Engineer: The target is a sporulation protein from Bacillaceae.

Target sequence: MMLKDYLTKMKIGLPKTMVHLDRDVYVAGSVINGTIEIKGGLIKNKIKRYDIDLISTDTHDSIEETLNSHSVFCSLECCPNQTGKISFLLNVPDDIQHISNDFFNYSLSINIDFGNANNITQNVPILIDRH

Starting minibinder: MSERELAELVALVRRNEIRIRREPPPGSPSPIYVLDNPSPSALAELRKYSADEIERVVEELNA

Analyst: All structures and binding outcomes here are computed predictions, not measurements.

Engineer: Is Val34Tyr+Arg47Tyr in the binder an upgrade or a downgrade for binding?

Analyst: A large predicted downgrade, so the starting design remains the parent, the best so far. Its Val34 rests against target Val72, while its Arg47 forms salt bridges with target Asp51 and Asp53 and hydrogen bonds to target Arg49 and Ser71. The candidate cannot be placed reliably on the target. Added bulk at 34 or lost charge at 47 could be responsible.

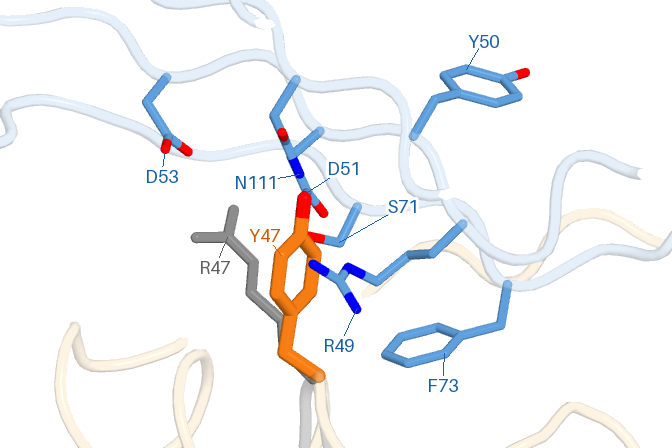
Arg47Tyr overlaid on the parent's pose, with the old side chain gray, the new one orange, and target residues including Arg49, Asp51 and Asp53 blue. Only one of the repeated predictions is pictured each time, with dashes for its possible hydrogen bonds; the discussion ignores those that don't recur across predictions.

Engineer: Which binds more tightly, Tyr33Phe+Tyr49His or the parent?

Analyst: They are predicted to be equivalent, and the parent stays. Binder residue 33 keeps its backbone hydrogen bond to target Phe73, which needs no side-chain hydroxyl. Binder residue 49 only grazes that phenylalanine either way. Binder Ala51 loses contact with target Cys74, at no apparent cost.

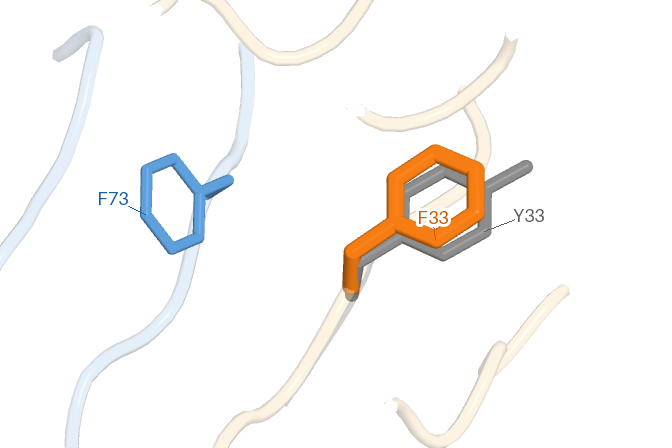
Tyr33Phe beside target Phe73.

Engineer: I'm deciding whether to order Ile32Gln+Leu43Asp. Does it bind better or worse?

Analyst: Worse, by prediction, so it is set aside. In the parent, Ile32 lies against target Val72 and Cys74, and Leu43 brushes target Ser69 and Ser71. The candidate sits differently, with neither new residue making a lasting contact. A charge at 43 may disturb the binder's second helix, but the two changes are not separated here.

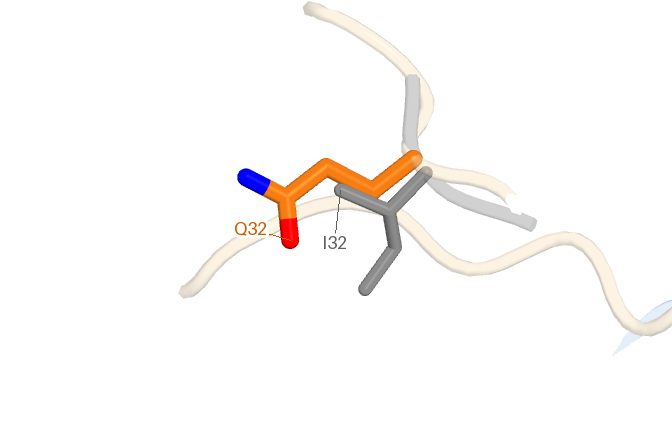
Ile32Gln with the parent overlaid on the candidate's pose, and no target residue near enough to draw.

Engineer: Does Asn37Tyr make the binder less sticky toward the target?

Analyst: Yes, less sticky in the model. Binder Asn37, in a loop, touches target Asn68 and shares a backbone hydrogen bond with target Ser69. Tyrosine keeps the bond but loses the Asn68 contact, while binder Val34 gains one with target His70. The ring may be too bulky for this loop.

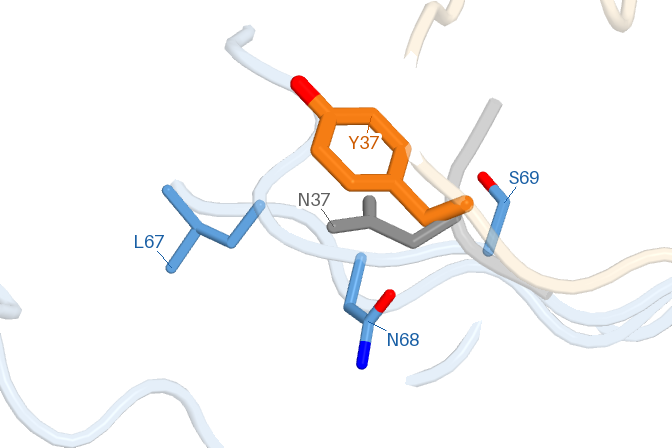
Asn37Tyr with target Leu67, Asn68 and Ser69.

Engineer: How does Val34Phe+Ile54Phe affect the bound state?

Analyst: It is predicted to be strongly destabilised. The parent's Val34 meets target Val72, and its Ile54, in the third helix, meets target Phe73. With both enlarged, no dependable binding arrangement emerges. Both remain hydrophobic, which suggests a problem of size or shape at one or both sites.

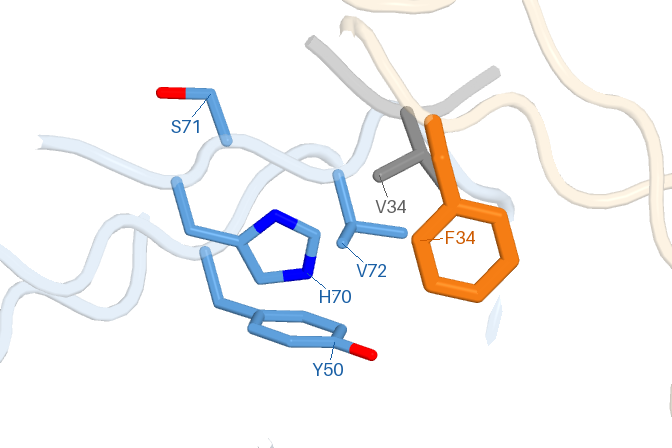
Val34Phe with target Tyr50, His70, Ser71 and Val72.

Engineer: Is Ile32Gln+Tyr49Phe a step up or down?

Analyst: A predicted step up, and it becomes the parent. Binder Gln32 lies against target Val72 and Cys74 as isoleucine does, and binder Phe49 still only skims target Phe73. These contacts don't explain the gain, and neither change can take sole credit. Since glutamine can be accommodated, Leu43Asp looks the likelier cause of the earlier loss.

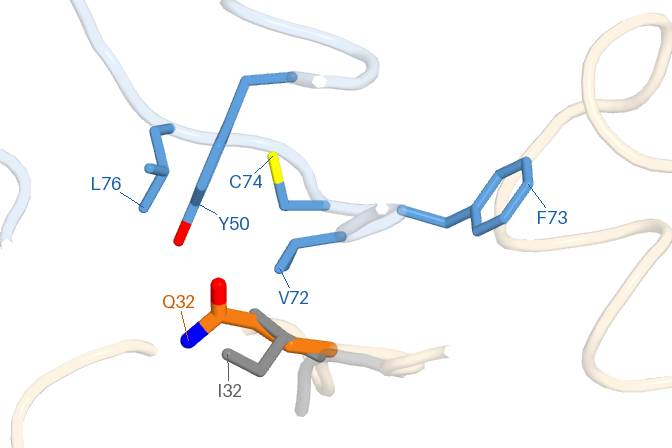
Ile32Gln with target residues including Val72, Phe73 and Cys74.

Engineer: Compare Tyr33Phe alone with this new parent. Which holds the target more tightly?

Analyst: Neither; their computed binding is about the same, so Tyr33 stays. The backbone hydrogen bond to target Phe73 persists with either ring, again suggesting that the hydroxyl contributes little.

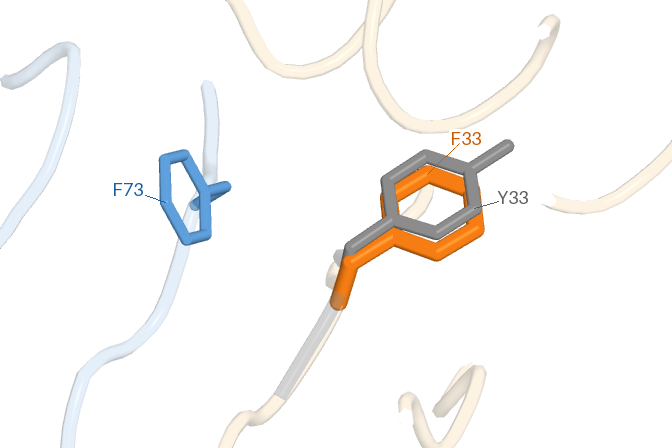
Tyr33Phe next to target Phe73.

Engineer: If I order Arg47Lys, should I expect better or worse binding?

Analyst: Expect about the same, and the parent keeps arginine. Lysine still touches target Arg49 but gives up arginine's hydrogen bonds and its salt bridges to target Asp51 and Asp53. Meanwhile, binder Asn37 gains hydrogen bonds to target Asn68 and the Ser69 backbone. Those may compensate, or a positive charge near the aspartates may be enough.

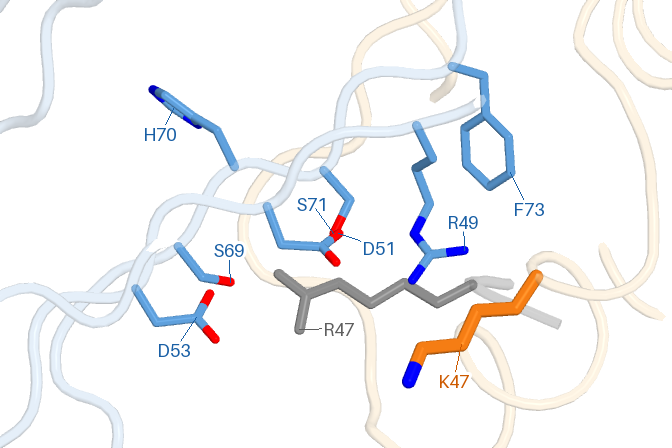
Arg47Lys with target residues including Arg49, Asp51, Asp53 and Ser71.

Engineer: With Leu35Gln, does the binder become more or less sticky?

Analyst: Far less sticky, the prediction says. Binder Leu35 pairs its backbone with target Ser71 and sets its side chain against target Phe73. Glutamine holds no consistent contact, and the binder shifts to another position. A polar amide is probably a poor substitute for leucine against that aromatic ring.

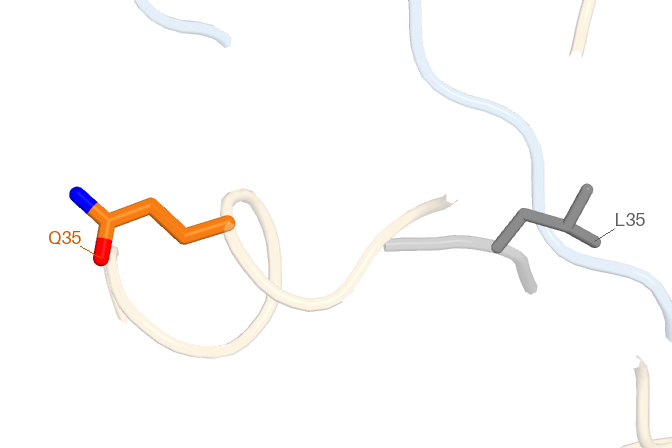
Leu35Gln with the parent overlaid on the candidate's pose, and no target residue close enough to show.

Engineer: How would you characterise the impact of Tyr33Phe+Asn37Leu on the bound state?

Analyst: The modelled complex is greatly destabilised. Binder Phe33 keeps its backbone bond to target Phe73, but binder Leu37 loses the one to target Ser69 and only grazes that residue and Asn68. A new contact between binder Pro40 and target Thr66 does not rescue it. Tyr33Phe alone is neutral on this parent, so Asn37Leu is the likely cause.

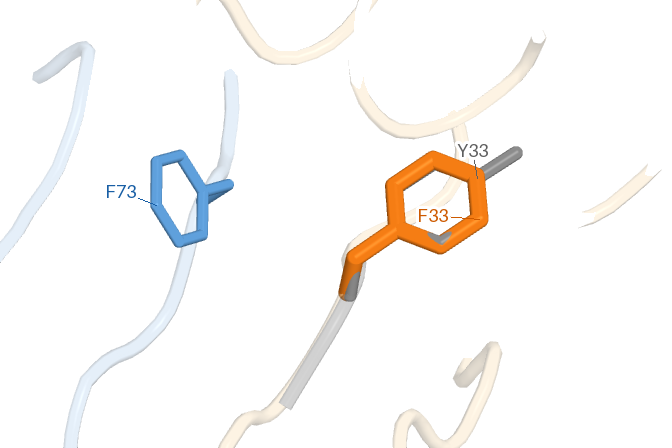
Tyr33Phe shown with target Phe73.

Engineer: Is Val34Tyr by itself an upgrade or a downgrade?

Analyst: A large downgrade in predicted binding. The tyrosine keeps contact with target Val72 and also reaches target His70. However, binder Asp36 loses its hydrogen bond to that histidine, and binder Asn37 loses its hold on target Asn68 and Ser69. The larger ring seems to pry the neighbouring stretch away, so one residue gains contact while the interface suffers.

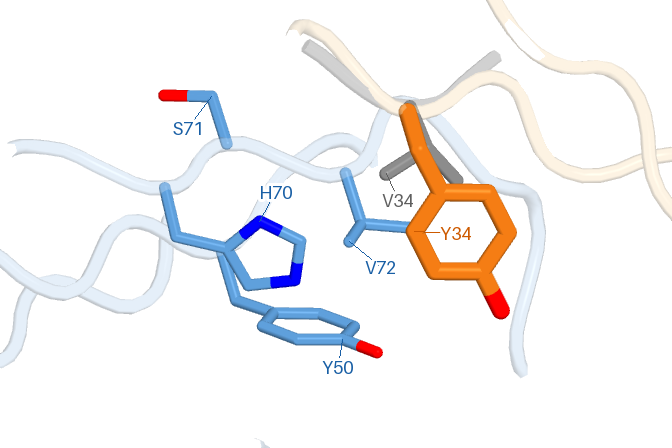
Val34Tyr with target Tyr50, His70, Ser71 and Val72.

Engineer: Between Leu35Asn+Ala51Val and the parent, which binds more tightly?

Analyst: The parent, by a wide predicted margin. Its Leu35 and Ala51 both lean on target Phe73, whereas the candidate finds no convincing placement. The result resembles Leu35Gln and fits a need for hydrophobicity at 35, though the valine may also contribute.

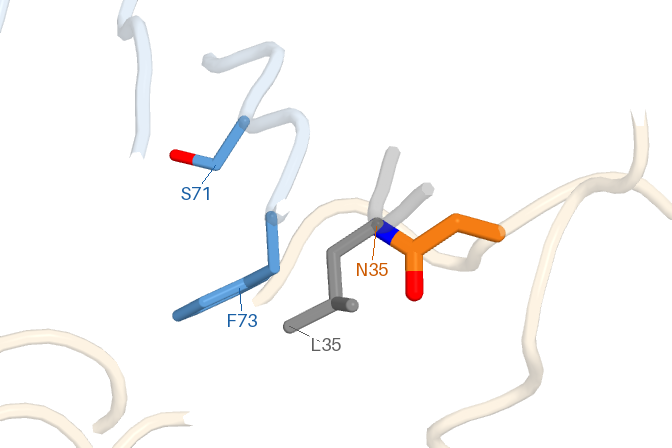
Leu35Asn overlaid on the parent's pose, with target Ser71 and Phe73.

Engineer: I'm considering ordering Phe49Val+Ala51Leu. Does binding improve or drop?

Analyst: Predicted binding drops. Binder residue 49 remains at the fringe of target Phe73, while binder Leu51 keeps alanine's contact with that ring and adds target Cys74. The contacts don't account for the loss, and either change could cause it.

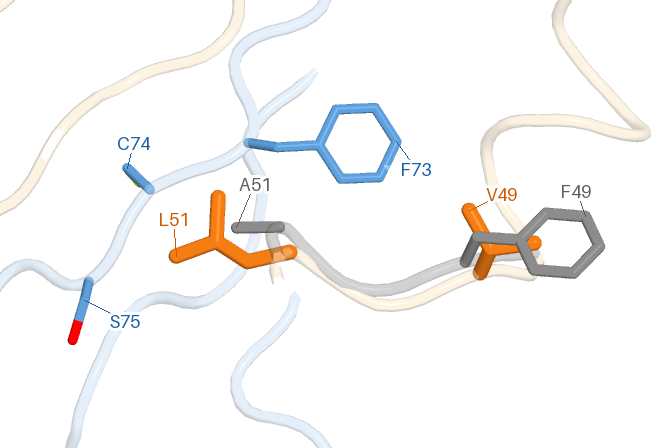
Phe49Val+Ala51Leu with target Phe73, Cys74 and Ser75.

Engineer: Does Asn37Gly make the binder less sticky?

Analyst: No, it is predicted to be stickier, and this candidate becomes the parent. Glycine loses the backbone bond to target Ser69 and scarcely reaches target Asn68. In exchange, binder Pro40 settles against target Thr66 and Asn68, and binder Leu43 against target Ser69. Binder Asp36 also lets go of target His70, and binder Ala51 of target Phe73. A small, flexible residue may let the loop bring the second helix closer, in a way that tyrosine and leucine do not.

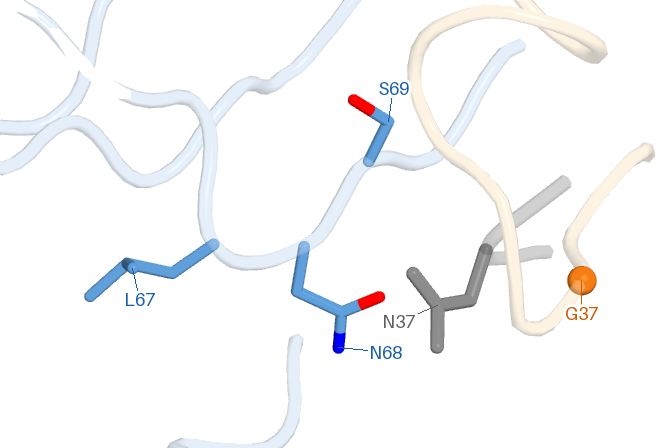
Asn37Gly with target Leu67, Asn68 and Ser69.

Engineer: What does Leu46Ile do to the bound state?

Analyst: It sharply destabilises it in the model. Binder residue 46, in the second helix, goes from brushing target Phe73 to resting against it. Binder Asp36 and Leu43 gain contacts with target His70, while binder Pro40 loses target Asn68. That hardly explains so large a drop. Isoleucine branches closer to the backbone and may fit this helix poorly.

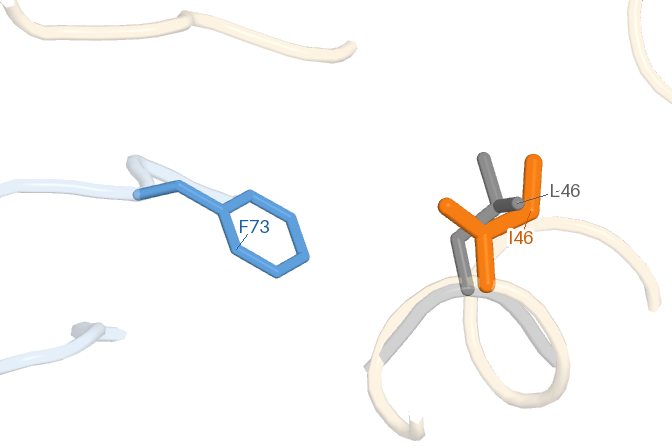
Leu46Ile beside target Phe73.

Engineer: And Leu46Ile+Ile54Leu, upgrade or downgrade?

Analyst: A large computed downgrade. Binder residue 46 only skims target Phe73, as in the parent, and binder residue 54 stays against it. Binder Asp36 regains its bond to target His70, and binder Pro40 again loses target Asn68. Swapping the two isomers preserves total side-chain volume, so shape seems to matter.

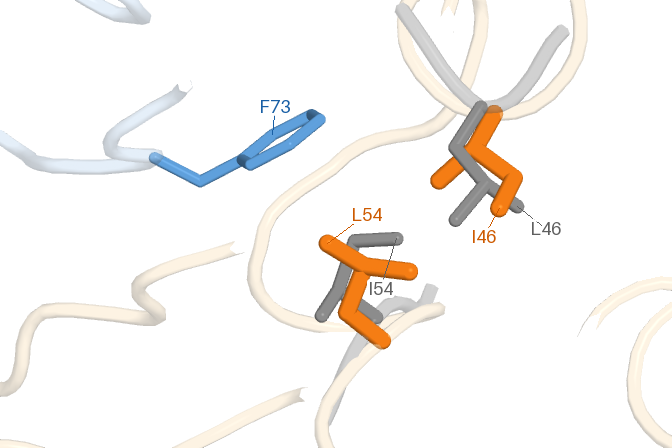
Leu46Ile+Ile54Leu with target Phe73.

Engineer: Compare Ile54Leu alone with the parent. Which binds more tightly?

Analyst: The parent is predicted to bind far more tightly. Either side chain meets target Phe73, and the only contact lost is between binder Pro40 and target Asn68. That loss recurs across these isomer changes, hinting that they shift how the binder's helices sit, though it need not be the cause.

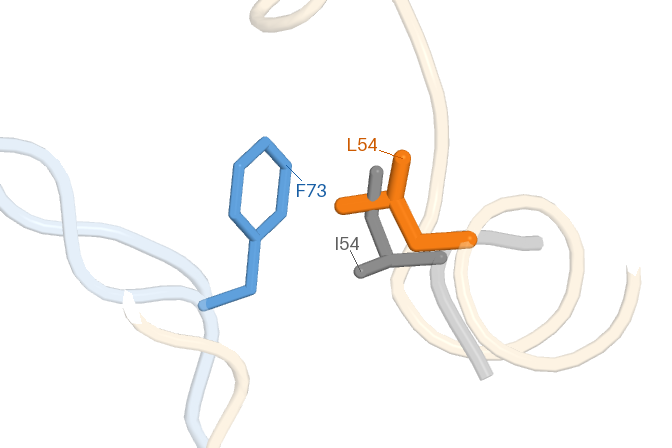
Ile54Leu beside target Phe73.

Engineer: Which design comes out best overall?

Analyst: The one carrying Ile32Gln+Asn37Gly+Tyr49Phe. Its predicted binding is far better than the starting design's, and its interface is modelled with confidence.

Final sequence: MSERELAELVALVRRNEIRIRREPPPGSPSPQYVLDGPSPSALAELRKFSADEIERVVEELNA

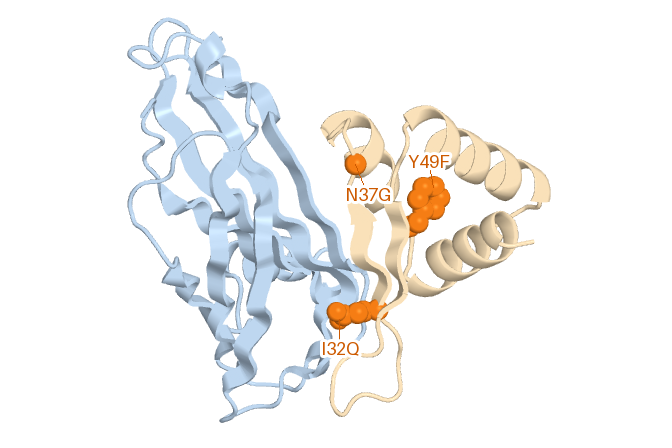
The final complex, with the target pale blue, the binder pale orange, and the changes Ile32Gln, Asn37Gly and Tyr49Phe as orange spheres.

Engineer: What does this target want from a binder?

Analyst: The predictions favour a binder strand whose residues 33 and 35 pair, backbone to backbone, with target Phe73 and Ser71. Along that strand, they accept glutamine at 32 and tyrosine or phenylalanine at 33, and prefer a compact valine at 34 against target Val72. Target Phe73 is the hydrophobic centre, covered by binder Leu35 and Ile54, with binder Leu46 and Phe49 at its edge.

They also favour glycine at binder position 37, with binder Pro40 and Leu43 meeting target Thr66, Asn68 and Ser69. At binder position 47, near target Asp51 and Asp53, arginine and lysine serve about equally.

In the binder, the predictions argue against aromatic bulk at 34, polar residues at 35, large side chains at 37, and exchanging leucine and isoleucine at 46 or 54. Aspartate at 43, tyrosine at 47, valine at 49 and larger residues at 51 are also suspect, though each appears only alongside another change.